# Fitting a helical minibinder to an SRPBCC family protein

This site on an SRPBCC family protein from Actinomycetota offers few polar side chains to pair with. A helix rich in alanine lies beside nonpolar loops and strands, with charged residues at the margins, so a 92-residue minibinder has to cover a largely greasy surface while accommodating those charges. All structures and changes in binding here are computed, and none is confirmed by measurement.

Target sequence: MSKLQREIEIEASPDRVYDVLADPSCLGDWVTIQEELEEAPEGDLEPGARLRQRMKVAGRRFHLSWTVIEAKRPERIVWEGRGPMGSKAKATYQLSADGGGTRFSYCNEYGLPGGPAGRLASRAILAASGREADRTLKRLKRLVEARSG

Starting binder, the initial running best: NNPGNQLTKKNRRKLIKILRELIKEARKEVDDPDALRRLIRTLRRAIRMTKKGKTAVEIIEVLEKALAKAEQDEVIDILIMAIYNTATLAAQ

## Tyr84 to Phe

Tyr84 to Phe improves predicted affinity for the target. In binder helix 4, the tyrosine hydrogen-bonds to the backbone of target Pro84 and rests against Leu112. Phenylalanine gives up that bond but contacts target Pro84, Met85 and Leu112, while binder Ile18 loses target Arg60. These nonpolar neighbors probably suit a ring without a hydroxyl. The mutation is carried forward.

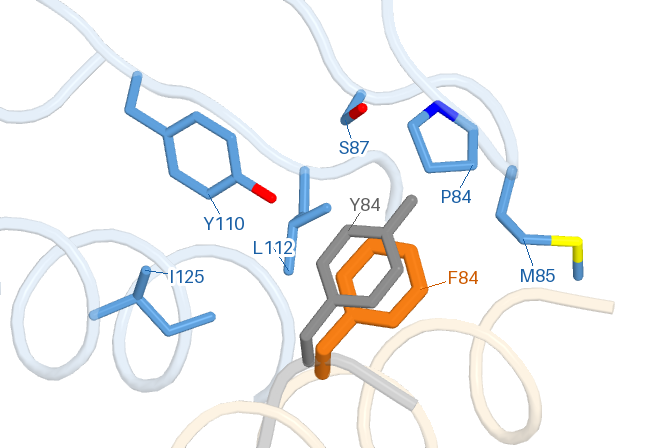
Tyr84 to Phe near target Pro84, Met85 and Leu112, with the old side chain gray, the new one orange and target residues blue. These views use one predicted model apiece and draw its polar contacts as dashes; the text goes by what most predictions agree on, which may be fewer bonds.

## Thr55 to Ser and Asp77 to Asn

Together, Thr55 to Ser and Asp77 to Asn are predicted to be neutral for binding. Binder loop position 55 has no steady target contact either way. In helix 4, Asn77 keeps target Val57 but loses Ala58. Elsewhere, the backbone of binder Ala70 gains a hydrogen bond to target Arg131, while binder Asp73 nears the like-charged target Glu132. Neither mutation is kept.

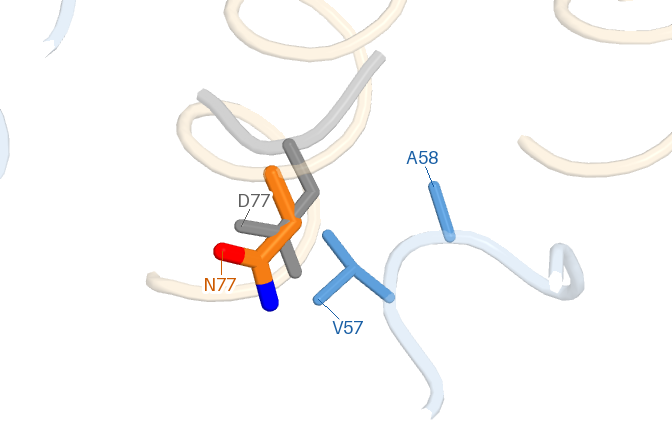
Asp77 to Asn beside target Val57 and Ala58.

## Gln72 to Glu and Asp77 to Asn

With Gln72 to Glu and Asp77 to Asn, the binder is expected to bind about as strongly as the running best. Binder loop residue 72 only grazes target Arg131, and the added charge forms no salt bridge. Asn77 again holds only target Val57, and binder Ala91 loses target Pro113. The pair is dropped.

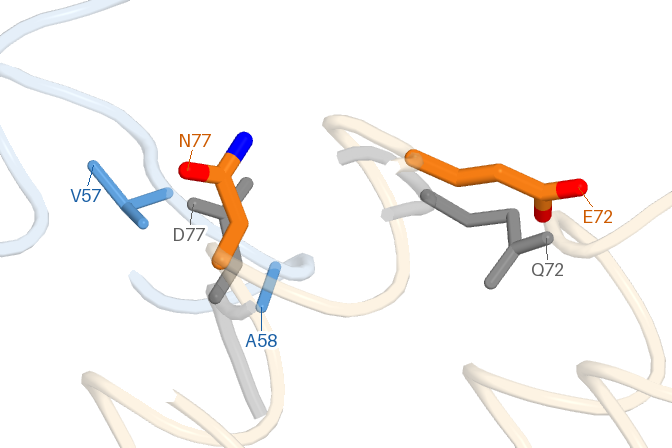
Asp77 to Asn, from the design that also carries Gln72 to Glu, with target Val57 and Ala58.

## Glu64 to Ala

With Glu64 to Ala, binding holds steady, per model. The glutamate in binder helix 3 lies against target Ala124, which alanine scarcely reaches. That contact apparently contributes little, and the running best stands.

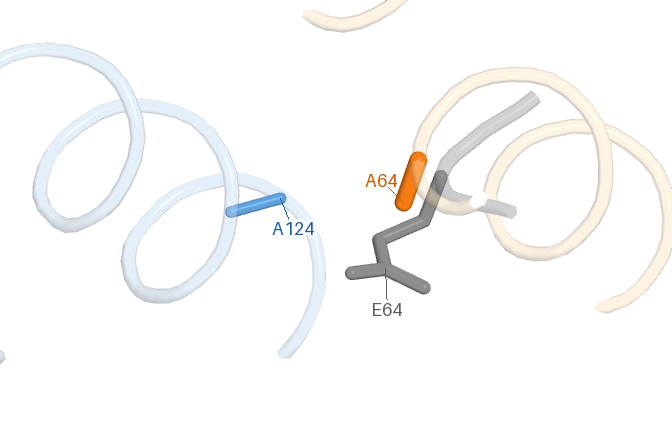
Glu64 to Ala opposite target Ala124.

## Glu25 to Leu and Ala91 to Tyr

Glu25 to Leu with Ala91 to Tyr maintains predicted affinity. In binder helix 1, leucine loses most of the glutamate's contact with target Ala58. At the end of helix 4, tyrosine keeps target Pro113 and adds Gly114, while binder Asp77 gains a hydrogen bond to the target Ala58 backbone. Gains and losses may cancel, and neither mutation is retained.

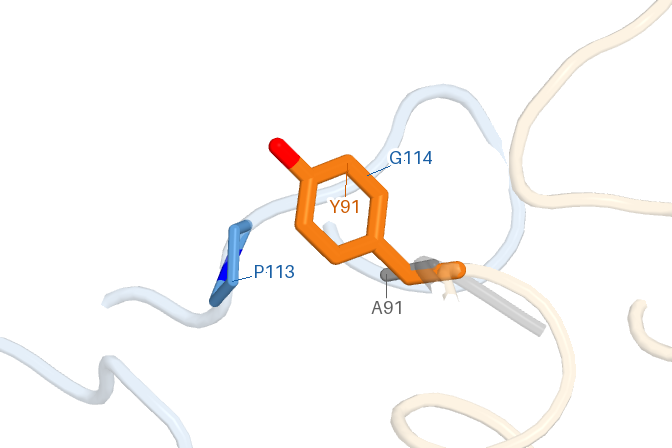
Ala91 to Tyr beside target Pro113 and Gly114.

## Asp73 to Asn and Ile80 to Glu

Asp73 to Asn combined with Ile80 to Glu is predicted to be strongly unfavorable for binding. In binder helix 4, Asp73 forms salt bridges with target Arg131 and Arg135, and Ile80 covers target Ile125 and Ala128. The variant adopts a different pose: Asn73 has no steady partner, and Glu80 meets target Pro84 and hydrogen-bonds to the Met85 backbone. Losing the charge pairing or putting a carboxylate against a nonpolar patch could each be responsible. Both mutations are discarded.

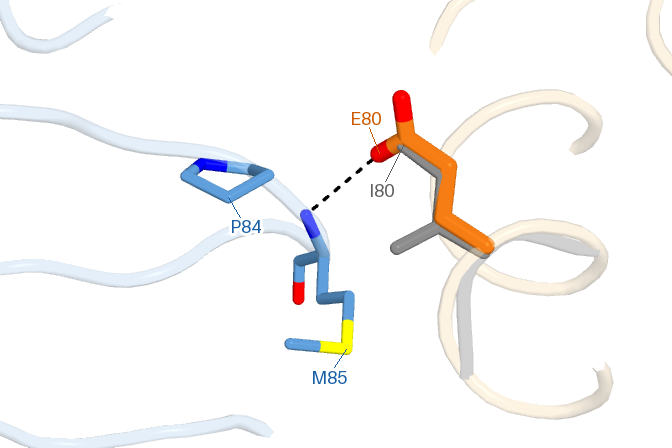
Ile80 to Glu near target Pro84 and Met85, with the old binder laid onto the new pose.

## Glu61 to Asp

The Glu61 to Asp design is computed to bind about as strongly as the running best. Either acid in binder helix 3 only brushes target Leu120, so length seems unimportant here. Binder Ala91 loses target Pro113, and the mutation is not kept.

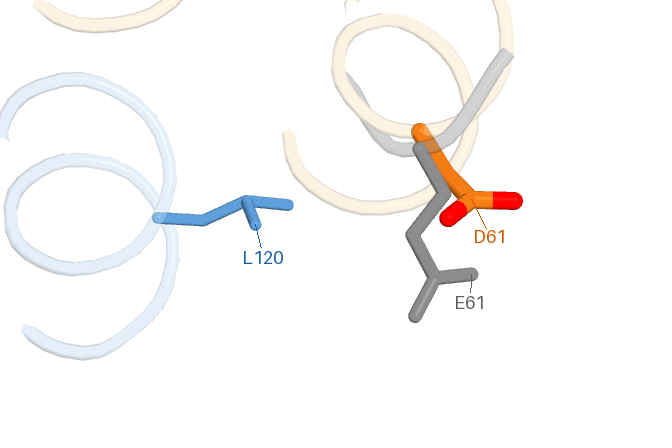
Glu61 to Asp near target Leu120.

## Ala87 to Arg

With Ala87 to Arg, binding drops sharply, per model. The alanine in binder helix 4 lightly touches target Leu112, Ala117, Gly118 and Ala121. With arginine, the complex cannot be placed reliably, so its contacts are unknown. A long, charged side chain probably cannot fit this close, nonpolar space. Ala87 stays.

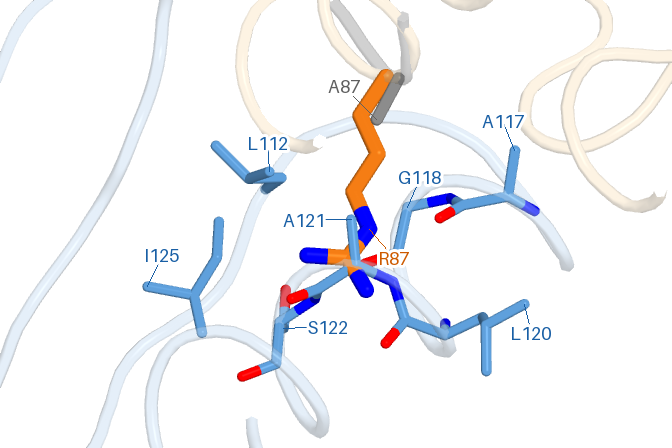
Ala87 to Arg, laid onto the earlier design's pose, among target Leu112, Ala117, Gly118 and Ala121.

## Asp77 to Pro

Asp77 to Pro leaves predicted affinity about level. Proline, early in binder helix 4, weakens the contacts with target Val57 and Ala58. Together with the asparagine designs, this suggests that the position does not need a charge. The running best is unchanged.

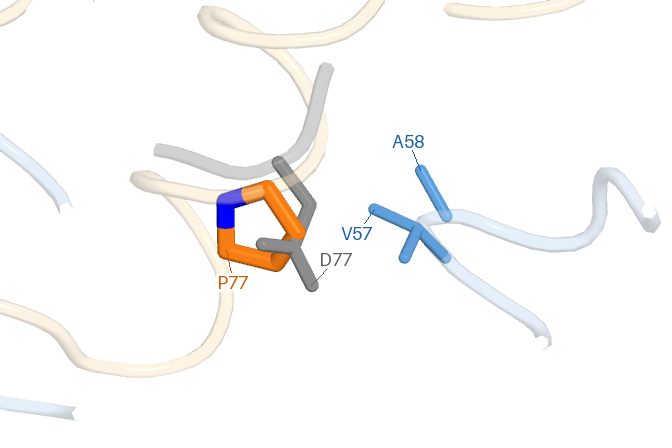
Asp77 to Pro beside target Val57 and Ala58.

## Arg37 to Lys and Asn85 to Tyr

Arg37 to Lys with Asn85 to Tyr is favorable for predicted binding. Position 37, in binder helix 2, has no steady target contact before or after. In helix 4, Asn85 also lacks a partner, but tyrosine reaches target Arg60, and binder Thr88 gains target Leu112. An aromatic ring against arginine is a plausible source of the gain, though neither mutation is tested alone. Both are carried forward.

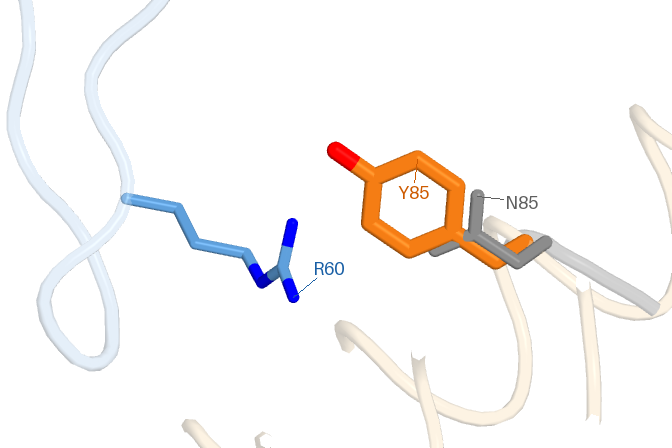
Asn85 to Tyr beside target Arg60.

## Ala56 to Val

The Ala56 to Val design is expected to bind about as strongly as the running best. In binder helix 3, valine firms up a faint contact with target Ala117, but neighboring binder Val57 loses target Pro116. The exchange appears even, and Ala56 stays.

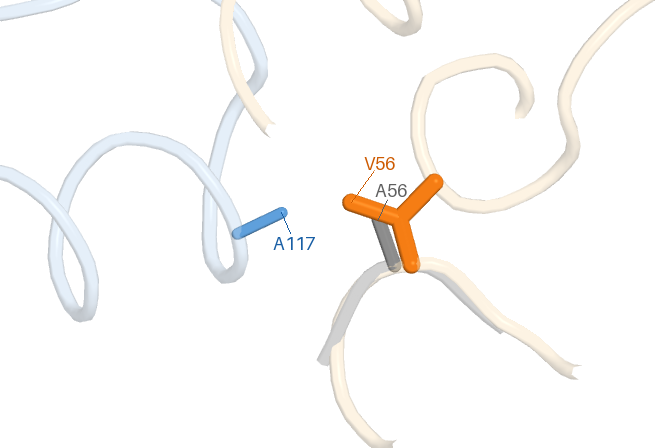
Ala56 to Val against target Ala117.

## Glu71 to Asp

After Glu71 to Asp, modelled binding holds steady. This binder loop residue hydrogen-bonds to target Arg131 through its backbone in both designs, which likely explains why shortening the side chain matters little. The mutation is not kept.

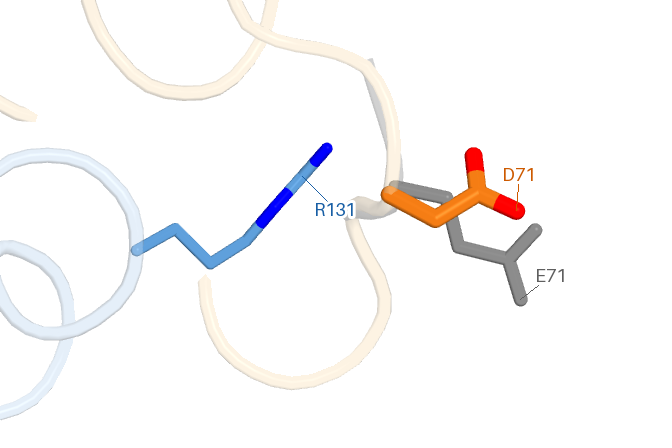
Glu71 to Asp near target Arg131.

## Ala70 to Glu

Ala70 to Glu maintains computed affinity. The alanine in this binder loop skims target Arg131, but glutamate finds no steady contact despite its complementary charge. Binder Ile76 also loses target Arg131. The running best stands.

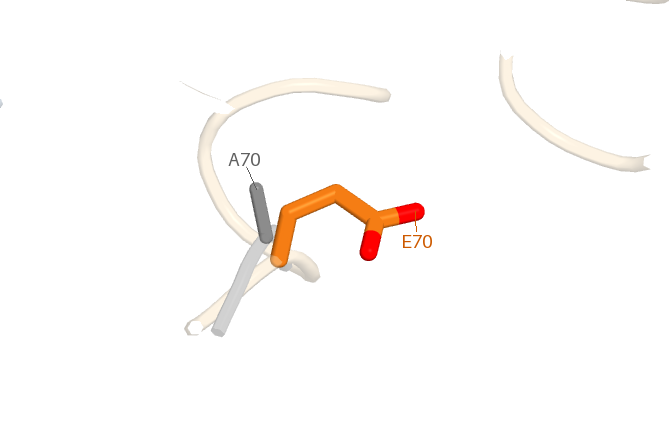
Ala70 to Glu, with no target residue close enough to be drawn.

## Gly4 to Ala

Gly4 to Ala is predicted to be neutral for binding. In the binder's N-terminal loop, glycine grazes target Gly114 and Ala117, and alanine only Gly114. Binder Asn5 gains a hydrogen bond to the target Ala117 backbone, while binder Ile76 loses target Arg131. The mutation is set aside.

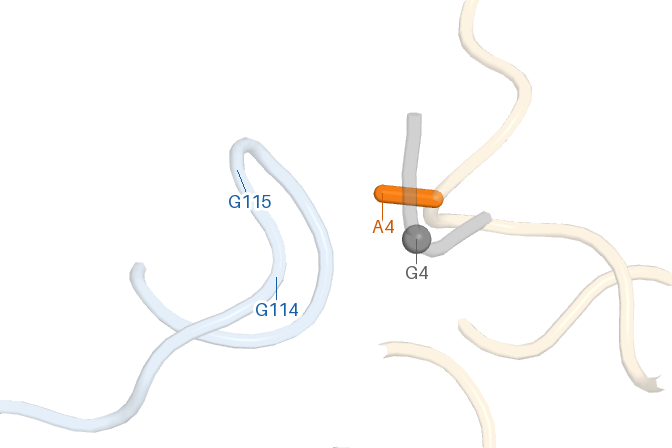
Gly4 to Ala near target Gly114 and Gly115.

## Pro3 to Arg

With Pro3 to Arg, the binder is modelled as binding about as strongly as the running best. Both residues in this binder loop make only glancing contact with target Gly114 and Pro116, which offer no acidic partner. Binder Ile76 again loses target Arg131, and Pro3 stays.

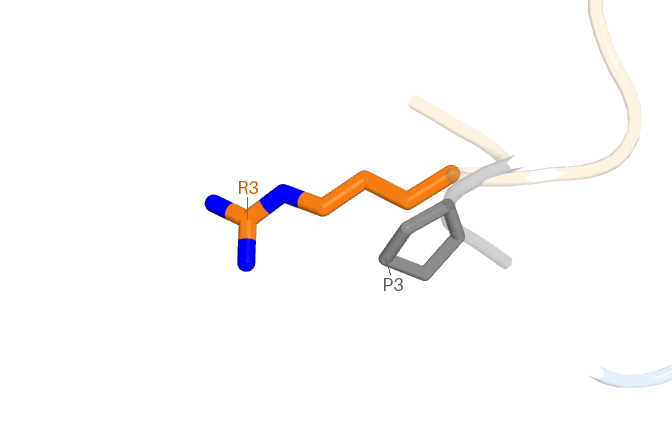
Pro3 to Arg, with no target residue close enough to be drawn.

## Val57 to Ile

With Val57 to Ile, binding holds steady, per model. Either branched side chain in binder helix 3 sits against target Pro116 and Ala117, and the extra carbon finds no new partner. Valine is retained.

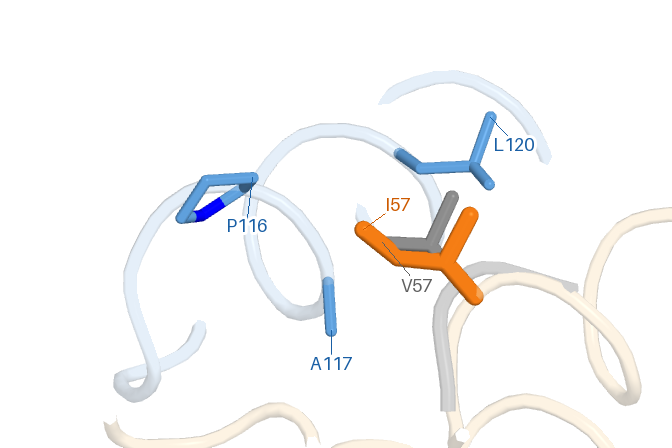
Val57 to Ile near target Pro116, Ala117 and Leu120.

## Met81 to Val

Met81 to Val improves predicted affinity. In binder helix 4, methionine contacts target Val57, Ala58 and Arg60. Valine keeps the first two and trades Arg60 for Phe62, which binder Phe84 and Tyr85 now also reach. The shorter side chain may make room for these aromatic rings to cluster. The mutation is carried forward.

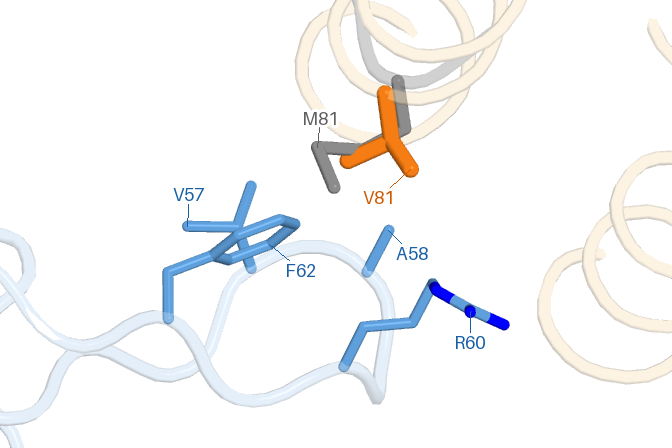
Met81 to Val among target Val57, Ala58, Arg60 and Phe62.

## The best design and what the target wants

The best design carries Arg37 to Lys, Met81 to Val, Tyr84 to Phe and Asn85 to Tyr. It is predicted to bind far better than the starting binder, with a confidently modelled interface.

Final sequence: NNPGNQLTKKNRRKLIKILRELIKEARKEVDDPDALKRLIRTLRRAIRMTKKGKTAVEIIEVLEKALAKAEQDEVIDILIVAIFYTATLAAQ

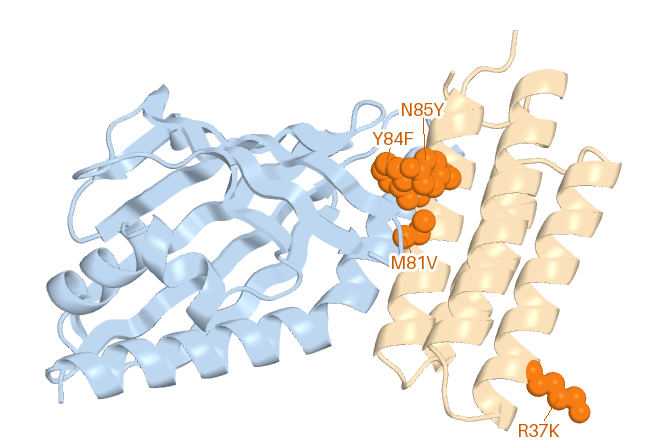
The final complex, with the target pale blue, the binder pale orange and side chains that differ from the start as orange spheres.

The predictions favor an interface built mainly on binder helix 4: a compact nonpolar Val81, an aromatic Phe84 without a hydroxyl and, less certainly, Tyr85, all meeting target Phe62. Binder Ile80 and Ile83 cover the target helix around Ile125, supported by Val57, Ile60 and Leu67 from helix 3. At the margins, binder Glu21 pairs with target Arg60 and binder Asp73 with target Arg135, although neither salt bridge is tested alone.

The models favor keeping binder position 87 small, and argue against arginine there and against neutralizing Asp73 while making position 80 acidic. The substitutions tried in the binder's loops and at positions 56, 57, 61, 64 and 77 are tolerated but bring no predicted gain.